# Editing a minibinder against a peptidase A2 domain-containing protein

The target is a peptidase A2 domain-containing protein from Gammaproteobacteria.

Target sequence: MESQAEKSKSLPPEASGTPICFLLSGEKLSEQPIEHNMIPILRIAIAPVSLEDFNQPASETSGEYIVNALVDTGADGVFIDEDFAKASGFLSNRSTEVFSAGSTTEQKIYPAGFLLQDSKSHYRQNAQFISMPLRKNGRKYDVVLGMQFLSNGILTMDFDSKIFRFEFTTKSNK

Starting binder sequence: MIFEVAYYGRIVARYRAADSREAIEAFVAEEARELNKDGRERVYMFEVYPDGGPDRYFAVTVDRDGKAVVEELRSFAAR

This is the structural model for those sequences.
Amino acid sequence: MESQAEKSKSLPPEASGTPICFLLSGEKLSEQPIEHNMIPILRIAIAPVSLEDFNQPASETSGEYIVNALVDTGADGVFIDEDFAKASGFLSNRSTEVFSAGSTTEQKIYPAGFLLQDSKSHYRQNAQFISMPLRKNGRKYDVVLGMQFLSNGILTMDFDSKIFRFEFTTKSNK
Amino acid sequence: MIFEVAYYGRIVARYRAADSREAIEAFVAEEARELNKDGRERVYMFEVYPDGGPDRYFAVTVDRDGKAVVEELRSFAAR
């Protein structure tokens, strides 16, 4: 067997922050917006974290899942698809009430660690994700990253210059 | 078999290889210097598209000396 490179390539661009891409059919991503359904995505690696480990500094974990995360300035918190969390072995021992569709529902809280690529440093974050029926409601992503996440950095959505990224600017909260 | 290495959907290299793991390891070995040009530890996420198989996903951690660790990420089956 022979490994042989035959390629035309351009390496990831030298830029600060993580690219934001746009969702295509088959859950693939495009670097540029497409007509209709411009759904902004950060691709993340996510894995469960126990409550005991949650209070420790974030650490490298194995067995992480690659998922698409919606960038959602209209959401306050971070959310994870209920069916994905259950099927992927995430654990929950707490619940919270969530108002949706004119009613109150009880949703589970799933501690998890997640990772985005960064051009200058390795960012790992722990968060308590609130379950939601994203897939059941027809969404093609498993995570929502709202303003509590986005407020930790600079969100760039420049349709004129075609620059779409998120860059962490806070190393530790005061 | 030809495997395409992609970064967030953009194909950055193609390799004749036996499997996706071999392709991403070849890519990382060839590009280690460019992946570590800041001299800092970095983590990249790459996709590998096989001809006729499921897409595979890899996290590549490149340390400050340019040494890389490749770990496959799980993908949840389509629903």

All structures and binding outcomes here are computed, not measured.

## Trial 1: R10A, E34N, E41K, R42M

Should these edits be made, recognition of the target is predicted to stay about the same. Binder Ala10 gives up the arginine's salt bridge to target Glu31 and hydrogen bonds to Ser10, and Asn34 only grazes target Leu11. In exchange, Lys41 pairs with target Glu60, and Met42 trades target Ser119 for Lys120 and Ser121. Gains and losses may cancel. The starting design remains the current lead.

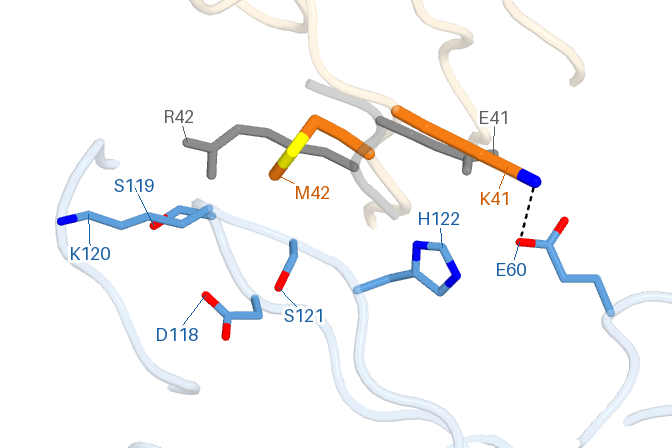
R42M and E41K near target Glu60 and Asp118 through His122, with old side chains gray, new ones orange and target residues blue. These views use one predicted model apiece and draw its polar contacts as dashes; the text counts only contacts that most of the models share.

## Trial 2: G9F, A17K, E31Y

Due to these edits, the predicted interaction is undermined. The variant cannot be placed reliably, so there are no new contacts to read. Removing binder Glu31's salt bridge to target Lys7 could matter, as could replacing a flexible loop glycine with a bulky ring. The edits are dropped.

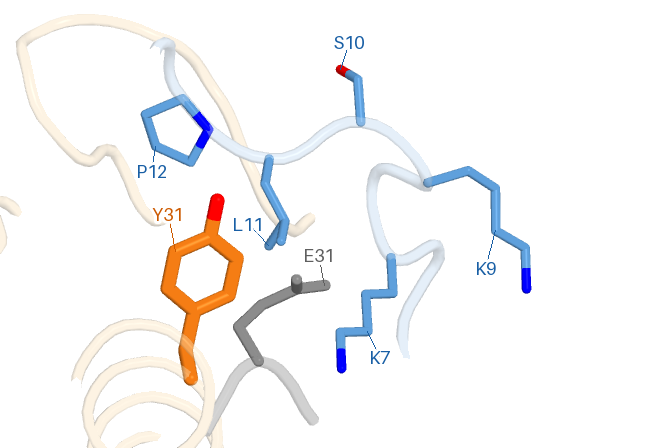
E31Y with target Lys7, Lys9 and Leu11.

## Trial 3: A59K

The computed verdict on A59K is strongly beneficial. Binder Ala59, on strand 4, makes no lasting contact. Lysine reaches far enough to form salt bridges with target Glu60 and Glu64 and a hydrogen bond to the Thr61 backbone. Matching this acidic loop apparently outweighs both the nearby positive charge of target Arg124 and some contacts lost elsewhere. This becomes the current lead.

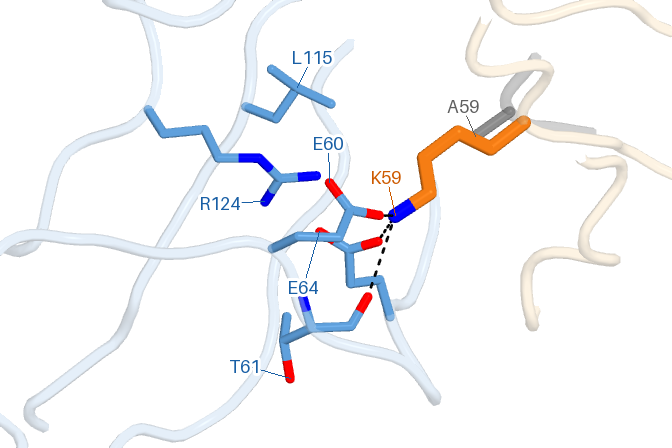
A59K with target Glu60, Thr61, Glu64 and Arg124.

## Trial 4: F27Y

By the model's reckoning, the F27Y variant binds about as well as the current lead. Binder Phe27, on helix 1, rests against target Leu11, whereas tyrosine only brushes it. That packing seems to count for little here, and the edit is not kept.

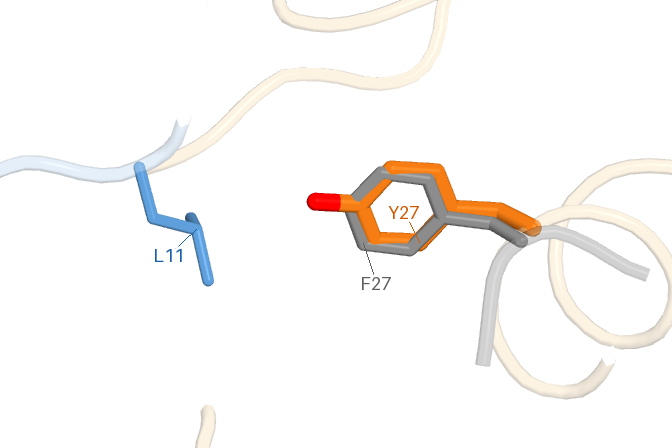
F27Y beside target Leu11.

## Trial 5: M45E

Should M45E be made, recognition is expected to deteriorate sharply. Binder Met45, on strand 3, lies against target Ala45 and Leu115; with glutamate, no dependable arrangement emerges. The likely reason is the cost of stripping water from a carboxylate to bury it against nonpolar side chains. Methionine stays.

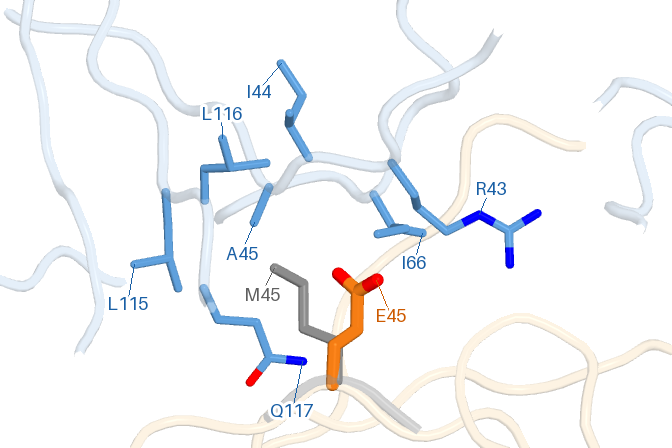
M45E with target Ala45, Ile66, Leu115 and Gln117.

## Trial 6: V12L, A26V, E31F, F76L

Due to these edits, the modelled interaction is reinforced. Binder Val12 merely skims the target's N-terminal stretch, but Leu12 pairs backbone to backbone with Ser10 there and nestles against Leu11 and Pro12. Binder Phe31 exchanges a salt bridge to target Lys7 for packing against Lys9 and Leu11. Binder Val26 has no steady partner, and Leu76 keeps target Tyr65 and Phe84 but loses Ala87.

Better nonpolar cover around target Leu11 is a plausible explanation, though no edit is isolated. All four pass into the current lead.

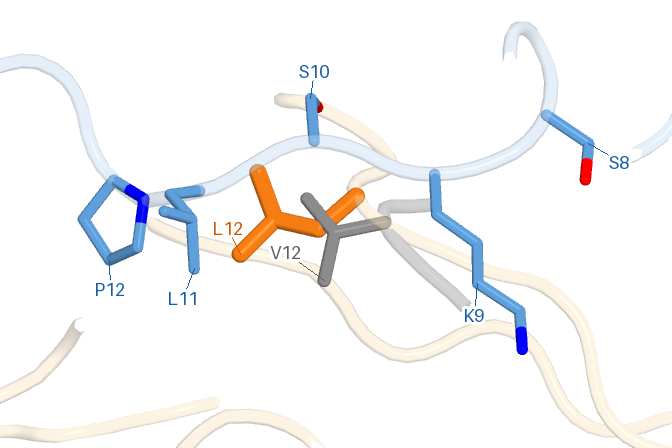
V12L along target Ser8 through Pro12.

## Trial 7: Y44W, R74K, L76Y

This variant is judged inconsequential for predicted binding. Binder Trp44 keeps target Pro12 and adds Ser119, while Tyr76 swaps target Tyr65 for Ala87. Binder Lys74 preserves the hydrogen bonds to target Glu64 and Ile66, understandably, since they join backbone atoms. The current lead is unchanged.

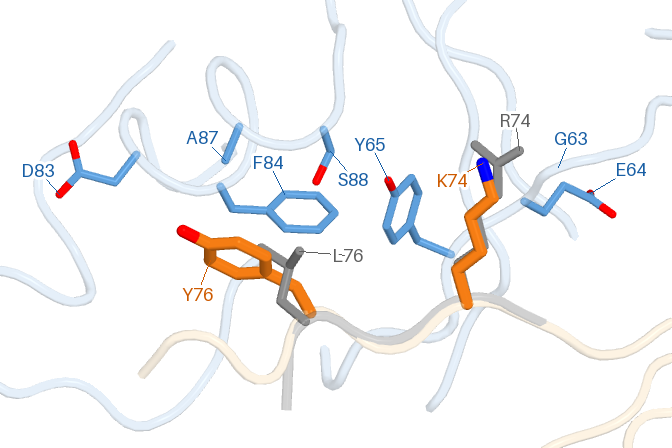
R74K and L76Y with target Glu64, Tyr65, Phe84 and Ala87.

## Trial 8: F27Y, Y44W, M45L

By the model's reckoning, this variant is a stronger binder than the current lead. Binder Tyr27 hydrogen-bonds to the backbone of target Ser10, which phenylalanine scarcely reaches, and Trp44 again adds target Ser119. Binder Leu45 stays nonpolar but retains only target Gln117 among methionine's partners.

F27Y and Y44W brought no evident gain earlier, but their surroundings have changed, so M45L cannot simply take the credit. All three are carried forward.

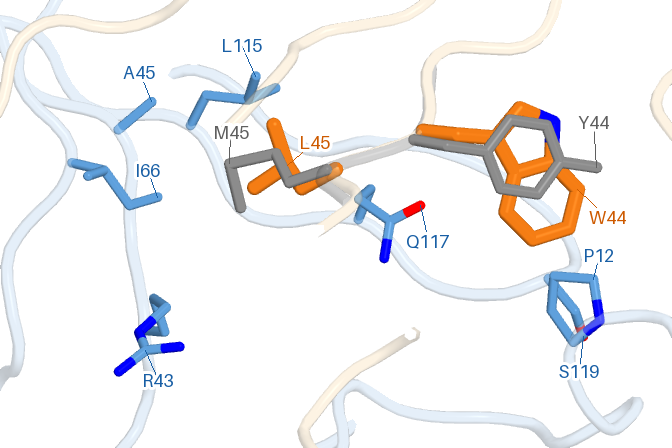
M45L and Y44W with target Pro12, Gln117 and Ser119.

## Trial 9: I11H

Should I11H be made, predicted recognition continues essentially unaltered. Either side chain at this strand 2 position only grazes the target near Ser10, which probably explains the tolerance, even though binder Leu12 loses its packing against that serine. Isoleucine stays.

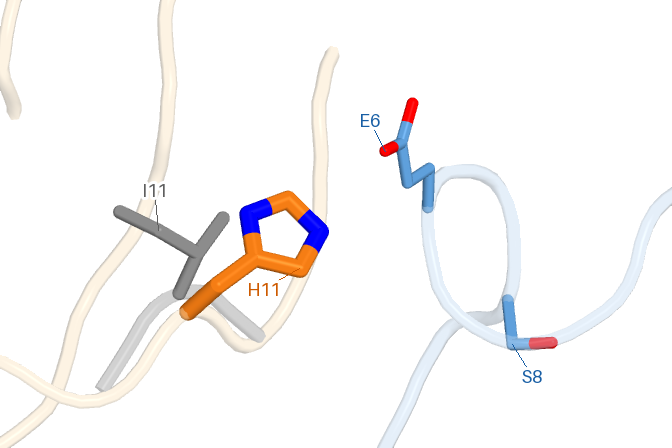
I11H near target Glu6 and Ser8.

## Trial 10: Y8I, E34F, E47K, R74Q

Due to these edits, the computed interaction is severely undermined, and they are discarded. No trustworthy complex emerges, so only the old contacts offer clues. Binder Tyr8 lies against target Pro19 and Cys21 and hydrogen-bonds to Gln117, which an isoleucine side chain cannot do. E47K turns a salt bridge with target Arg43 into a potential repulsion. Either is a reasonable suspect, without clearing the other edits.

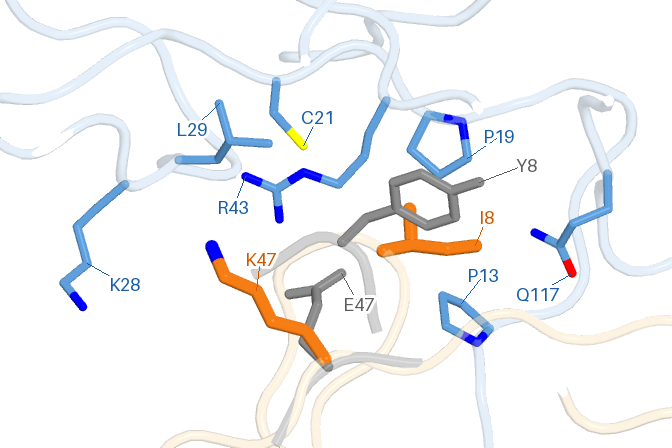
Y8I and E47K, laid onto the earlier design's pose, with target Pro19, Cys21, Arg43 and Gln117.

## Trial 11: Y7D, G9N, S75F, A78K

The computed verdict on this variant is strongly detrimental. Binder Asp7 still hydrogen-bonds to target Gln117 but lacks the tyrosine's packing against that residue and Pro13, and binder Tyr8 loses its own bond to Gln117. Binder Lys78 lets go of target Glu27. New contacts from Asn9 to target Leu29 and from Phe75 to target Ile66 do not compensate, perhaps because the lost ring organizes this region. Nothing is kept.

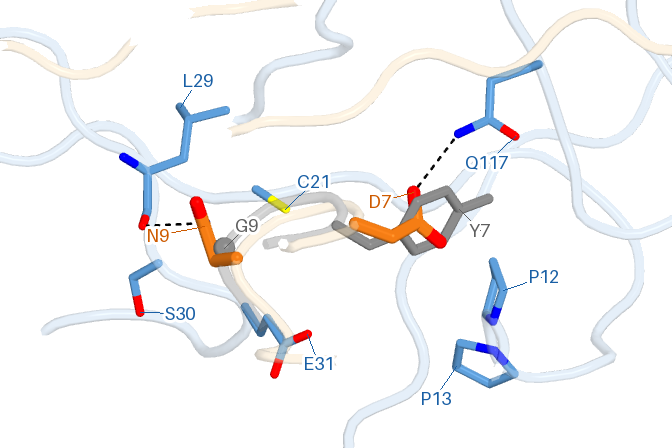
Y7D and G9N with target Pro12, Pro13, Leu29 and Gln117.

## Trial 12: A78R

The model reckons the A78R variant about as good a binder as the current lead. Binder Ala78 touches target Glu27; arginine instead forms a salt bridge with target Asp142 while lying against Arg135. Attraction and repulsion may offset each other, and alanine stays.

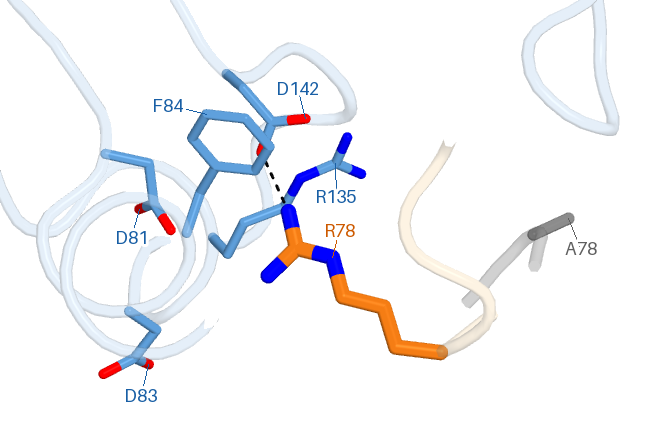
A78R near target Arg135 and Asp142, with the old binder laid onto the new pose.

## Trial 13: L12Q, E34L, A78W

Should these edits be made, recognition is predicted to deteriorate. Binder Gln12 holds target Ser10 but gives up leucine's packing against Leu11 and Pro12, and binder Tyr8 loses its bond to target Gln117. Binder Leu34 touches target Leu11 as glutamate does, while Trp78 spreads over target Glu27, Arg135 and Arg139 through Asp142. That broad patch apparently cannot repay the losses, and the current lead stands.

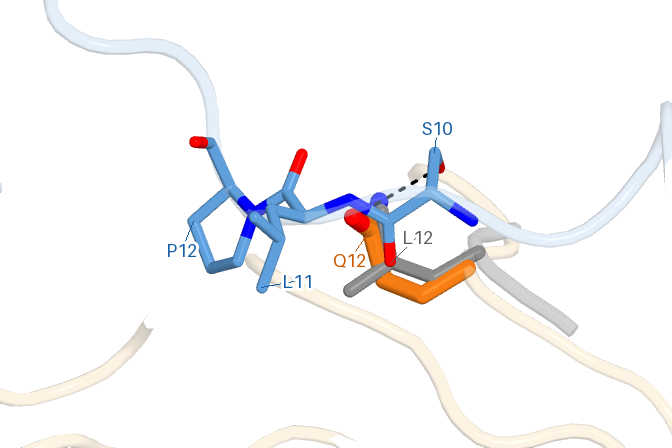
L12Q with target Ser10, Leu11 and Pro12.

## Trial 14: V43Q, D55V, Y57D

Due to these edits, the modelled interaction is greatly weakened. Binder Gln43 leaves target Leu115 to hydrogen-bond with Glu60 and Arg124. Binder Val55 forfeits the salt bridge to target Lys28, and Asp57 replaces ring packing against target Arg43 with a salt bridge. Binder Tyr8 again loses its hydrogen bond. The new polar pairings must compete with water and may be worth less than what they replace. The edits are dropped.

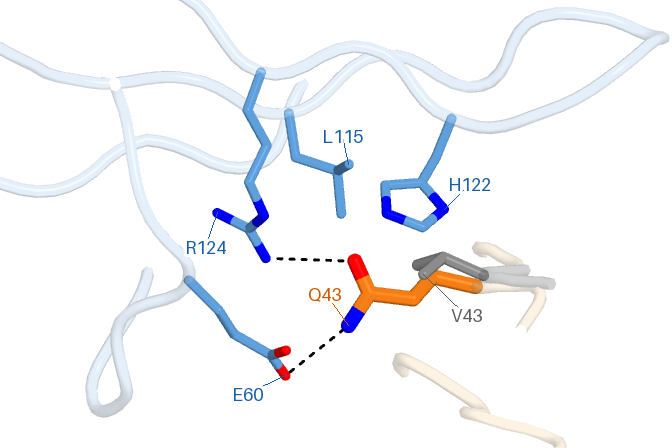
V43Q with target Glu60, Leu115, His122 and Arg124.

## Trial 15: Y8N, R42Q, E71N, A78P

The predicted effect of this set is inconsequential. Binder Asn8 sheds much of tyrosine's packing but keeps target Cys21 and the hydrogen bond to Gln117, hinting that the bond matters more than the ring. Binder Gln42 loosens from target Lys120, and Pro78 adds target Gly26. Binder Asn71 gives up target Ser62 and Gly63 but also escapes repulsion from Glu60 and Glu64. The current lead is retained.

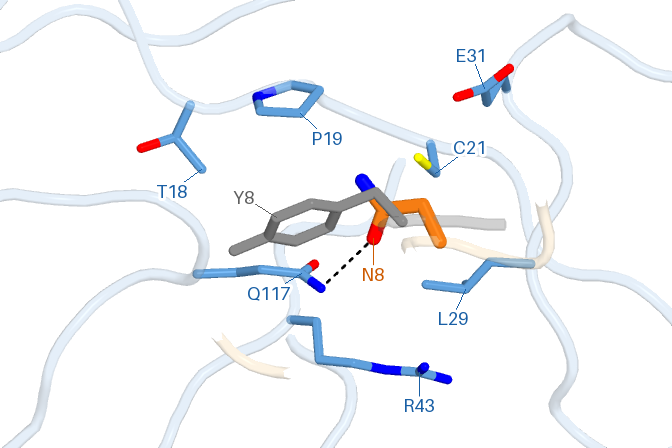
Y8N with target Thr18, Pro19, Cys21, Arg43 and Gln117.

## Trial 16: V43A, D55V, K59R, S75R

By the model's reckoning, this variant is a weaker binder than the current lead. Binder Arg59 preserves lysine's salt bridges, Ala43 still meets target Leu115 and His122, and Arg75 gains target Ile66. The likelier costs are the salt bridge from binder Asp55 to target Lys28 and the bond from binder Tyr8 to target Gln117, both missing again. The set is not kept.

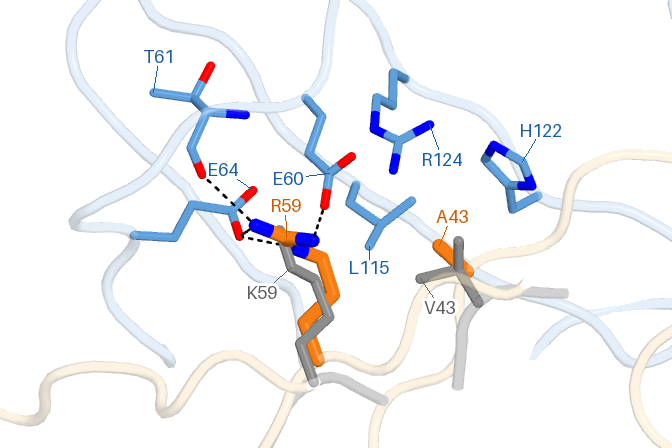
K59R and V43A with target Glu60, Glu64, Leu115 and His122.

## Trial 17: L35K, L45F, A78L, R79E

Should these edits be made, recognition is expected to deteriorate. Binder Glu79 abandons arginine's salt bridge to target Asp142, and Leu78 shifts from target Glu27 to Arg135. Binder Lys35 leaves target Pro12 for Leu11 and a salt bridge with Glu14. Binder Phe45 touches much more than leucine does, including target Ile44, Ala45 and Ile66, yet binder Tyr8, Arg10 and Leu12 each lose a packing partner. Charge reversal or crowding could be responsible; the contacts cannot decide. The edits are dropped.

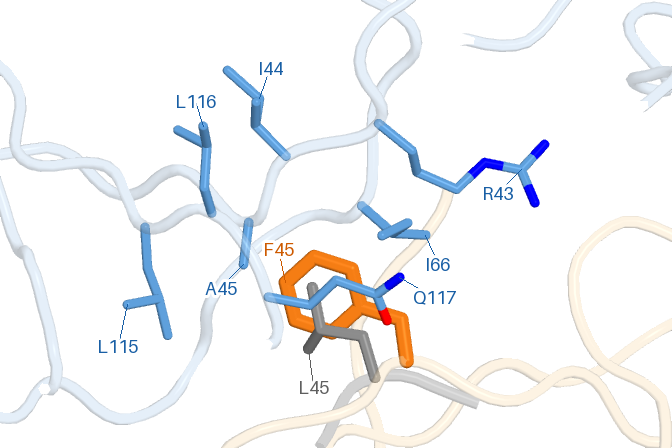
L45F with target Ile44, Ala45, Ile66 and Gln117.

## The final design: V12L, A26V, F27Y, E31F, Y44W, M45L, A59K, F76L

The best design is that of trial 8, which inherits the edits of trials 3 and 6. It is predicted to bind far better than the start, with a confidently modelled interface.

Final binder sequence: MIFEVAYYGRILARYRAADSREAIEVYVAEFARELNKDGRERVWLFEVYPDGGPDRYFKVTVDRDGKAVVEELRSLAAR

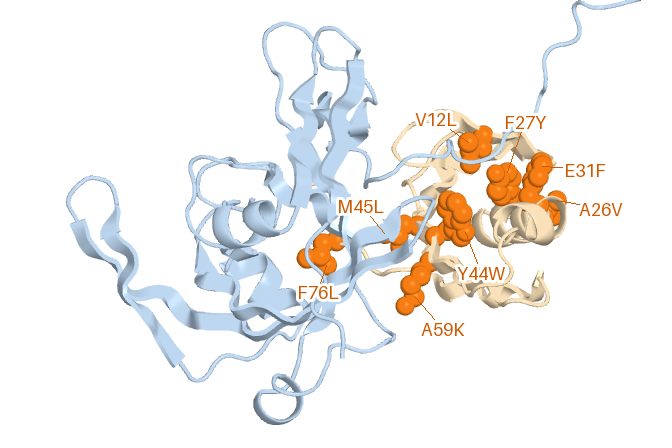
The whole final complex, with the target pale blue, the binder pale orange and side chains that differ from the start as orange spheres.

## What this target wants

The predictions most clearly favor a long, positive side chain at binder position 59, facing target Glu60 and Glu64; lysine there is the only gain traced to a single edit. They also favor nonpolar and aromatic cover for target Lys9 through Pro12, supplied by binder Leu12, Tyr27, Phe31 and Trp44, and a medium-sized hydrophobic residue at position 45.

On the less direct evidence of combined edits, they favor keeping binder Tyr7, a side chain at position 8 that hydrogen-bonds to target Gln117, and packing from positions 43 and 57. The same goes for binder Glu47, Asp55 and Arg79, which pair with target Arg43, Lys28 and Asp142, respectively. Binder position 74 pairs through its backbone and accepts arginine or lysine.

Above all, the predictions argue against an acidic residue at binder position 45. Replacing the packing side chains at 7, 12, 43 or 57 with aspartate or glutamine also looks risky, and extra contacts at position 78 bring no evident gain in predicted binding.